# Shaping a minibinder for a STAS domain

The target is a STAS domain-containing protein from unclassified Candidatus Eisenbacteria: MSSTFAPQPRVALVMNLDLSHGRHGATARIELHERDQGRVALVQLGGWLDAVALGRLEDTLRDLELRGVSQLLLDCAAVRHIDYRLVPALVAALDRFEVRAGGCVVCGLSNYLRDLFRLAGCESSMRCWPSAAELLEPPAAPEPGRERAS

The starting binder has 64 residues: MTLTLEELRKILLEEPGVSKDWVDFVMNVLKRIKEDSDLDVEFEVVKEDGKIKELSIYVKPPKQ

This is the structural model for those sequences.
Amino acid sequence: MSSTFAPQPRVALVMNLDLSHGRHGATARIELHERDQGRVALVQLGGWLDAVALGRLEDTLRDLELRGVSQLLLDCAAVRHIDYRLVPALVAALDRFEVRAGGCVVCGLSNYLRDLFRLAGCESSMRCWPSAAELLEPPAAPEPGRERAS
Amino acid sequence: MTLTLEELRKILLEEPGVSKDWVDFVMNVLKRIKEDSDLDVEFEVVKEDGKIKELSIYVKPPKQ
Repeated sequence: MSSTFAPQPRVALVMNLDLSHGRHGATARIELHERDQGRVALVQLGGWLDAVALGRLEDTLRDLELRGVSQLLLDCAAVRHIDYRLVPALVAALDRFEVRAGGCVVCGLSNYLRDLFRLAGCESSMRCWPSAAELLEPPAAPEPGRERAS
Repeated sequence: MTLTLEELRKILLEEPGVSKDWVDFVMNVLKRIKEDSDLDVEFEVVKEDGKIKELSIYVKPPKQ
């Protein structure tokens, strides 16, 4: 039911952030949504994720955690490339968010990106995630036996 | 259009559909980026029927 807002797709504050600059610059489009069960952030990444972009993404995820975002939907459909050596750091940042804030769903990974995750040794850590069509639905709460040990 | 971070904050706080926590998140992200490289920030407002549909914030590369 409506809690205090009757949200249609209406005004949303969207931040289009250049995570890195240049011809192959990385971007993030960030939407913050208020829901009955908590705040959800949709982050749509694009471009080439280099070390600078990853660092800024990590800082952004920390800011979302501090603002009480409990669910992160990371959409990678527009990502063209990531240096495979950075994939473990990306996974670690997402795992940290899941442990500290609540939940993290990655979607939109192309077959090419999935191959880069395999090359980096991170396929099993990421698990197959739903497509981008699952956007903004709250992910099921992680089962306790499925959380990463820390 | 080039705005200061303070001018942006005032604009965002005056919009009725934008929560204060969201404004604070945006300001934190931009402050961190500015401390790192003194980048310029530009803004674009998209309206539909006189209401803000989307407020986009862009970080520009360093000046040439």

The binder's second strand pairs with the target strand around Ala12 to Asn16. Its second helix covers the target's hydrophobic Leu13, Met15, Leu17, Leu32 and Leu64, bordered by charged Arg39, Arg56, Asp63 and Arg67.

All structures and outcomes here are computed predictions, unconfirmed by measurement. Each candidate changes the template, the best binder so far.

## 1. V26M+N28K+E54F

Q: Does V26M+N28K+E54F weaken or strengthen the association?

A: It is predicted to weaken it greatly. In the template, Val26 rests against target Leu13 and Met15, Asn28 grazes the target, and Glu54 pairs with target Arg29. Phenylalanine cannot keep that salt bridge, but no single change can be blamed.

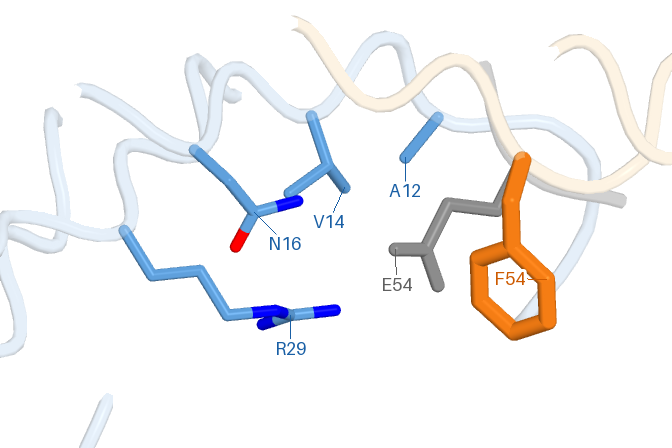
E54F is overlaid on the template's pose, with the old side chain gray, the new orange, and target Val14, Asn16 and Arg29 blue. These views use one predicted model apiece and draw its polar contacts as dashes; the discussion ignores those that don't recur across predictions.

## 2. D21Q+D36F

Q: Which binds more strongly, D21Q+D36F or the template?

A: The template, by prediction. Its Asp21 and Asp36 form salt bridges with target Arg39 and Arg56, so removing both negative charges plausibly costs attraction.

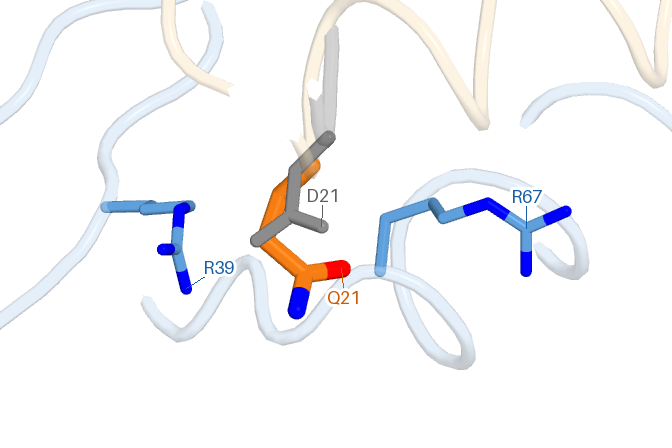
D21Q is shown with target Arg39 and Arg67.

## 3. F25N

Q: What happens to binding with F25N?

A: Predicted binding gets weaker. The binder's Phe25 nestles among target Met15, Thr60, Asp63, Leu64 and Arg67. Small, polar asparagine probably cannot fill the space the ring occupies.

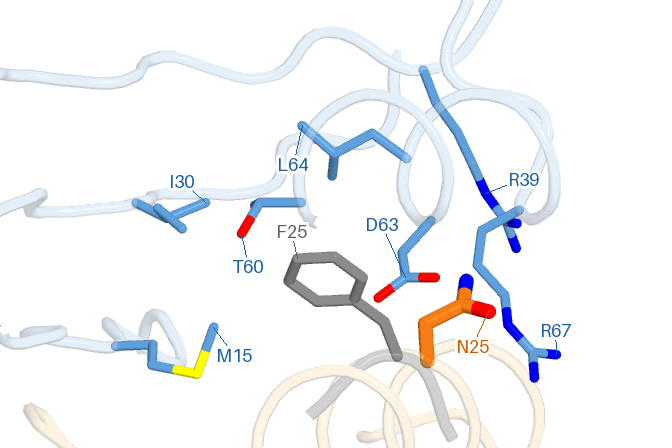
F25N is overlaid on the template's pose near target Met15, Thr60 and Leu64.

## 4. L55Y+I57H

Q: Is L55Y+I57H likely to reinforce the interaction?

A: No, it is expected to undermine it. Binder Leu55 and Ile57 make backbone hydrogen bonds with target Val14 and Asn16. Rings may fit poorly along this seam, although the candidate cannot be placed reliably.

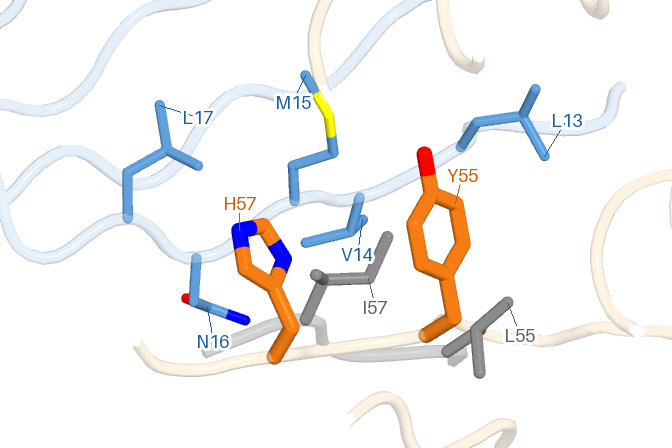
L55Y+I57H is shown along target Leu13 to Leu17.

## 5. W22K+E54I+V59R

Q: Would W22K+E54I+V59R leave binding unaffected?

A: No, modelled binding drops sharply. Binder Trp22 lies against target Leu13 and Leu32, and binder Val59 against target Leu17. Charges beside those leucines may be costly, as may losing the bridge from binder Glu54 to target Arg29.

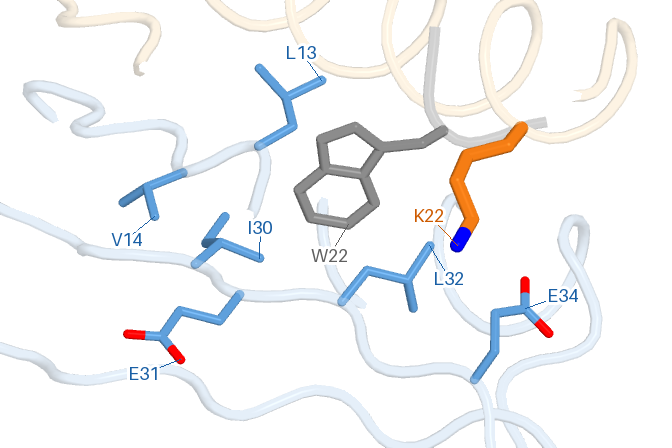
W22K is overlaid on the template's pose near target Leu13, Leu32 and Glu34.

## 6. I57Y

Q: Does I57Y weaken or strengthen the association?

A: It weakens it in the model. Binder Ile57 bonds to target Asn16 through its backbone, which tyrosine could also do. That contact does not explain the loss, though the larger side chain may crowd the paired strands.

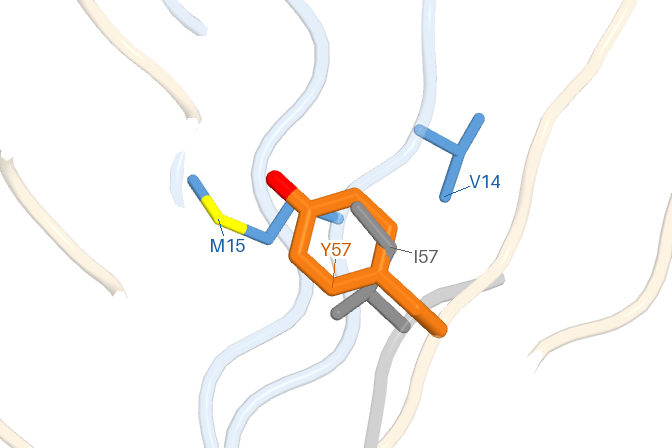
I57Y appears beside target Val14 and Met15.

## 7. D24E

Q: Which binds more strongly, D24E or the template?

A: Neither; they are predicted to be equivalent. Binder Asp24 forms a salt bridge with target Arg67, whereas the longer glutamate only brushes it. The bridge seems dispensable, but the template keeps aspartate.

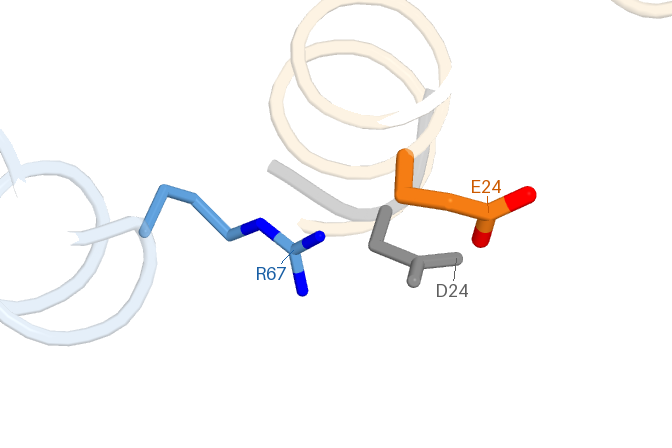
D24E appears beside target Arg67.

## 8. S19N

Q: What happens to binding with S19N?

A: Computed binding is roughly unchanged. Ser19, in a binder loop, hardly reaches target Glu34. Asparagine gains a hydrogen bond there, perhaps offset by the cost of displacing water, and is not kept.

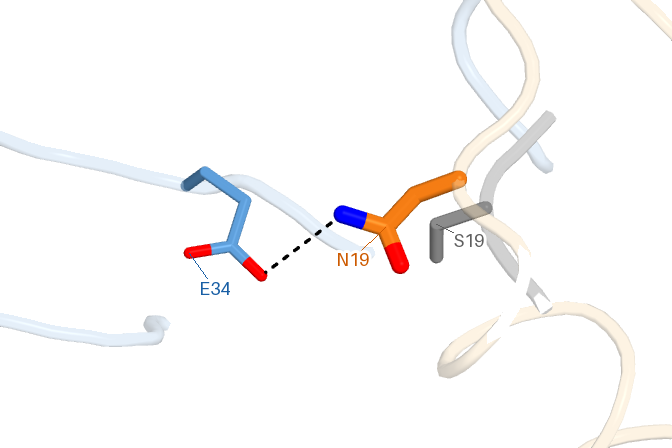
S19N is shown with target Glu34.

## 9. I52V

Q: Is I52V likely to reinforce the interaction?

A: No, the prediction leaves it as is. Either side chain on the binder's strand contacts target Val11, suggesting that isoleucine's extra carbon matters little. Added contacts elsewhere bring no clear benefit, and Ile52 stays.

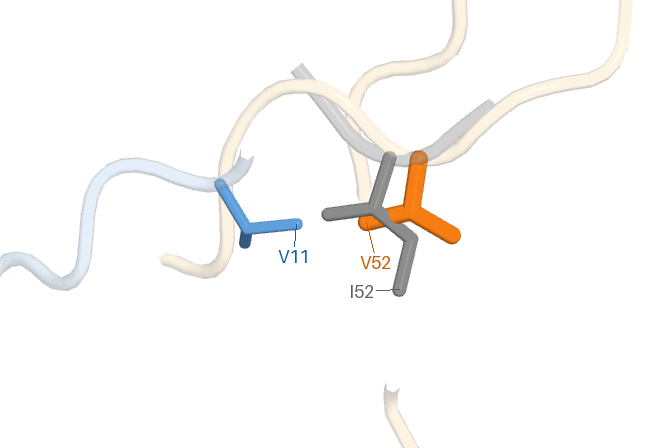
I52V appears near target Val11, with the template overlaid on the new pose.

## 10. W22M

Q: Would W22M leave binding unaffected?

A: No, predicted binding drops. Binder Trp22 touches target Leu13 and Leu32 and hydrogen-bonds to the Leu13 backbone. Methionine is also hydrophobic, but its flexible chain may fit this patch less well.

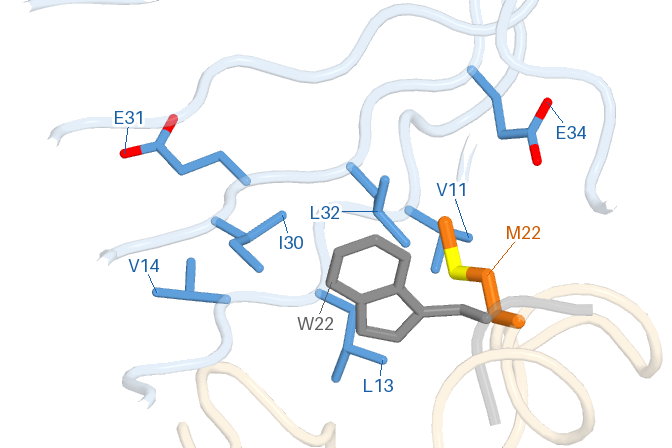
W22M is shown with target Leu13, Ile30 and Leu32.

## 11. I33L

Q: Does I33L weaken or strengthen the association?

A: It is predicted to strengthen it, and becomes the template. On the binder's helix, Ile33 contacts target Leu17, while Leu33 leans against target Arg56. Moving the branch outward may suit the hydrocarbon stretch of that arginine.

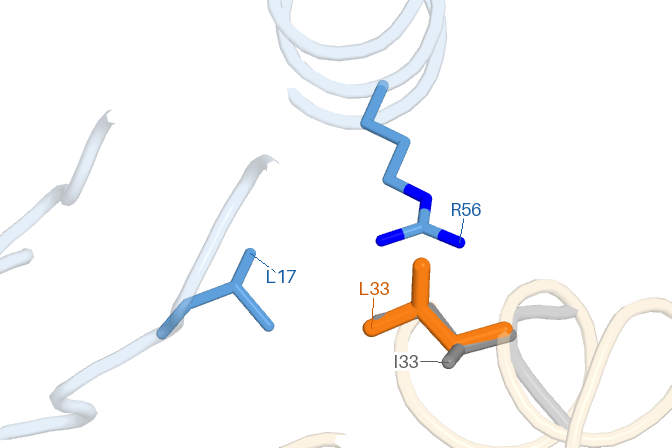
I33L appears with target Leu17 and Arg56.

## 12. L12F+E15Q+L55T

Q: Which binds more strongly, L12F+E15Q+L55T or the template?

A: The template, by a wide predicted margin. Its Leu12 and Glu15 have little contact with the target, while its Leu55 pairs with the target strand and touches target Leu13. Polar threonine may be unwelcome there, though the other changes could disturb the binder's fold.

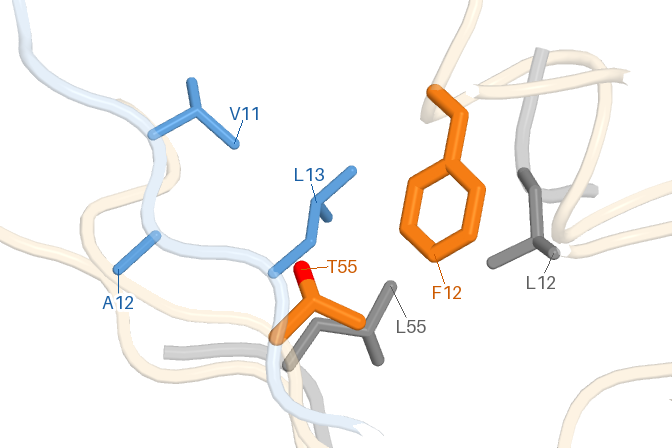
L12F+L55T is shown with target Val11, Ala12 and Leu13.

## 13. P16I+F25M

Q: What happens to binding with P16I+F25M?

A: Modelled binding gets much weaker. Binder Pro16 only skims target Val11, whereas binder Phe25 is surrounded by target residues including Met15, Ile30 and Leu64. Losing the aromatic ring is a plausible cause, but replacing proline may also loosen its loop.

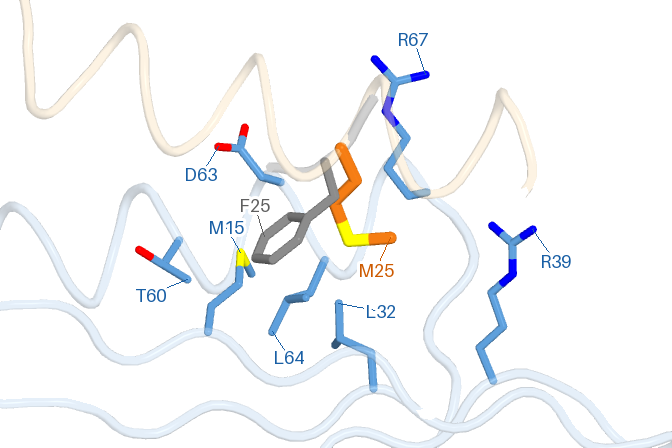
F25M appears among target Met15, Thr60 and Leu64.

## 14. W22R+S37D+K53M

Q: Is W22R+S37D+K53M likely to reinforce the interaction?

A: No, it is expected to undermine it badly. Binder Ser37 scarcely meets target Arg56, and binder Lys53 holds target Ala12 through the backbone. Suspicion falls on placing arginine against target Leu13 and Leu32, though that change is not isolated.

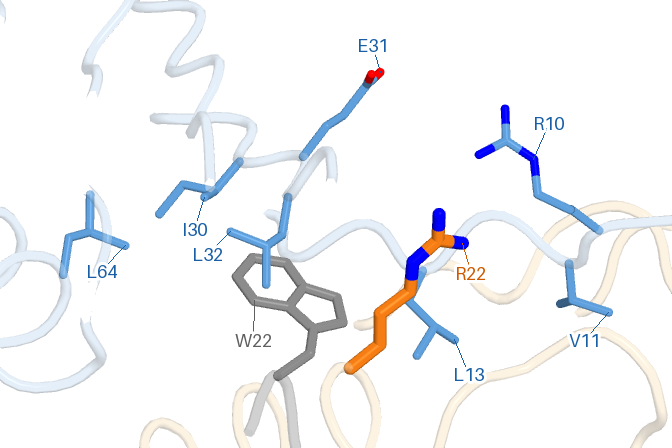
W22R is shown with target Leu13, Ile30 and Leu32.

## 15. W22L

Q: Would W22L leave binding unaffected?

A: No, computed binding falls steeply. Leucine apparently cannot reproduce the fit of binder Trp22 against target Leu13 and Leu32. As with methionine, being hydrophobic seems insufficient.

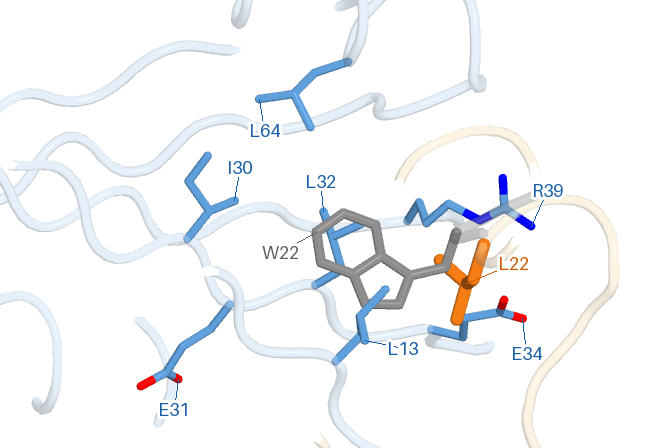
W22L appears near target Leu13, Leu32 and Glu34.

## 16. S37T+L55V

Q: Does S37T+L55V weaken or strengthen the association?

A: It strengthens it in the model, and both changes are kept. Binder Thr37, like serine, only grazes target Arg56. The pose shifts, and the backbone partners of binder position 55 move from target Ala12 and Val14 to Val14 and Asn16. Binder Val18 now meets target Leu13, while the bridge to target Arg29 disappears. Valine's preference for strands may help, but neither change is tested alone.

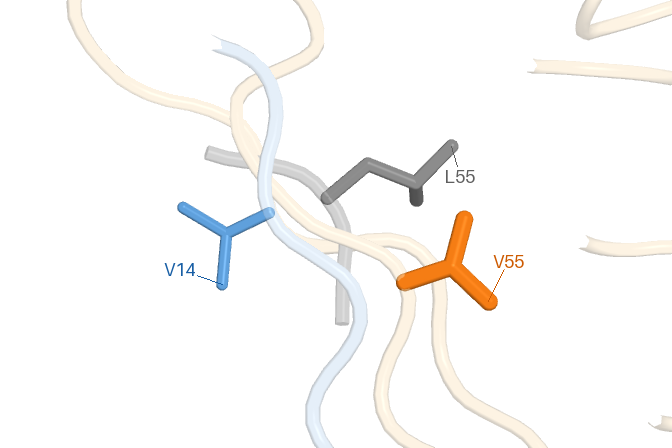
L55V appears near target Val14, with the earlier binder overlaid on the new pose.

## 17. D24E

Q: Which binds more strongly, D24E or the updated template?

A: Neither; the predictions look equivalent. Glutamate trades the salt bridge with target Arg67 for simple packing against it, and binder Asp24 again stays.

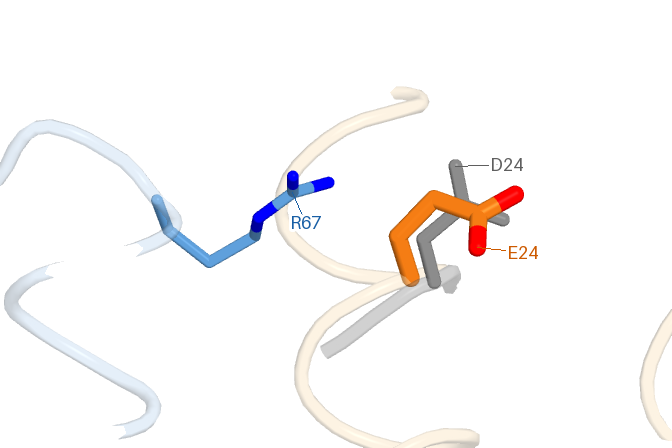
D24E is shown with target Arg67.

## 18. V59L

Q: What happens to binding with V59L?

A: Predicted binding improves, giving a new template. Binder Val59 touches target Asp18 and makes a backbone hydrogen bond to it. Leucine keeps both, adding contact with target Ser20 and a backbone hydrogen bond to target His21. Its longer reach probably suits this target loop.

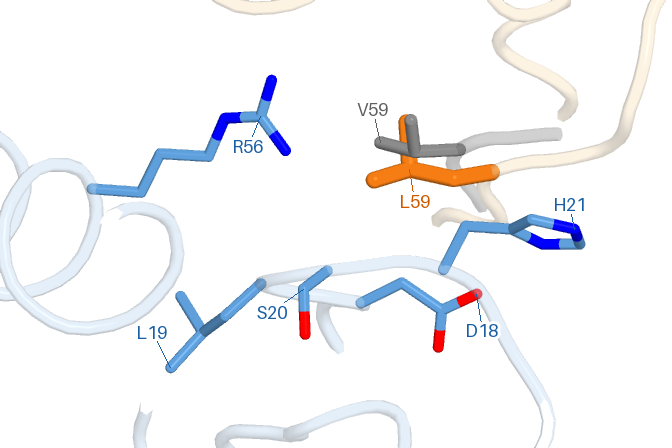
V59L appears beside target Asp18, Ser20 and His21.

## 19. W22I+V29T+E54S

Q: Is W22I+V29T+E54S likely to reinforce the interaction?

A: Yes, it is predicted to, and all three changes are kept. Binder Ile22 retains target Leu13 and Leu32 and exchanges Val14 for Glu34. Binder Thr29 still meets target Met15 and Leu17, while binder Ser54 keeps target Val14 but loses a hydrogen bond to Asn16.

Elsewhere, binder Ser19 bonds to target Arg39, and binder Asp36 leaves the like-charged target Asp59 to pair with Arg56. Isoleucine's shape, its companion changes or the earlier shift in pose could explain the contrast with W22L and W22M.

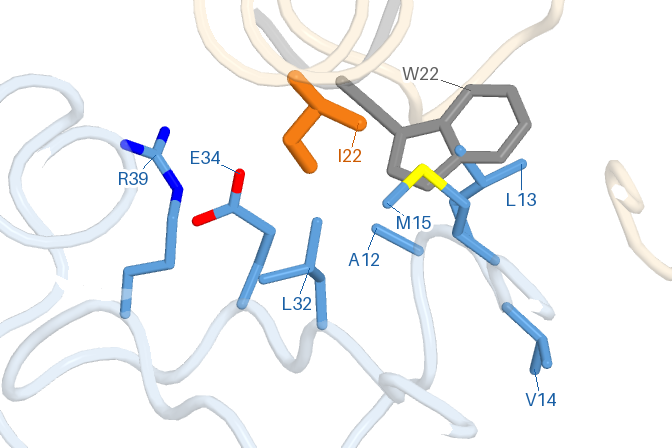
W22I is shown with target Leu13, Leu32, Glu34 and Arg39.

## The resulting design

Candidate 19 is the best overall, with far stronger predicted binding than the start. It carries W22I+V29T+I33L+S37T+E54S+L55V+V59L.

Its sequence is: MTLTLEELRKILLEEPGVSKDIVDFVMNTLKRLKEDTDLDVEFEVVKEDGKIKSVSIYLKPPKQ

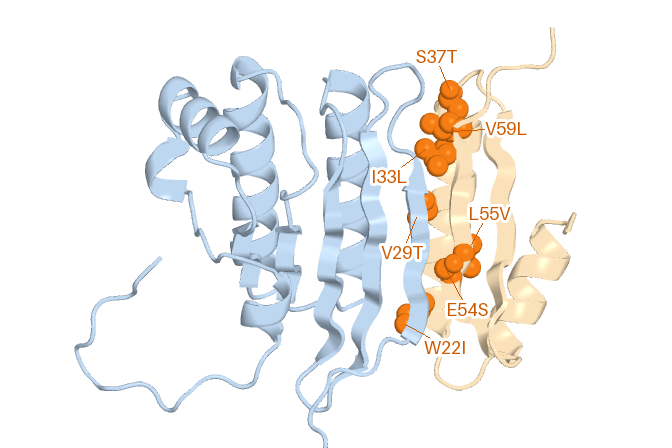
The final complex shows the target in pale blue and the binder in pale orange, with changed side chains as orange spheres.

## What this target wants

On the binder's helix, the predictions favor Phe25 against target Met15 and Leu64, and Leu33 against target Leu17 and Arg56. Binder position 22 seems to need a well-fitting hydrophobic side chain: tryptophan initially, or isoleucine in the final combination. Around this core, binder Asp21, Asp36 and Arg32 complement target Arg39, Arg56 and Asp63, while binder position 24 accepts either acid.

On the binder's strand, they favor backbone pairing with target Val14, Asn16 and Asp18, with aliphatic side chains at binder Val55, Ile57 and Leu59.

They argue against asparagine at binder position 25, tyrosine at 57, and methionine or leucine as lone changes at 22. Combined changes also suggest, less firmly, avoiding positive charge at 22 or 59, tyrosine or threonine at 55, methionine at 25, and the joint loss of the acids at 21 and 36.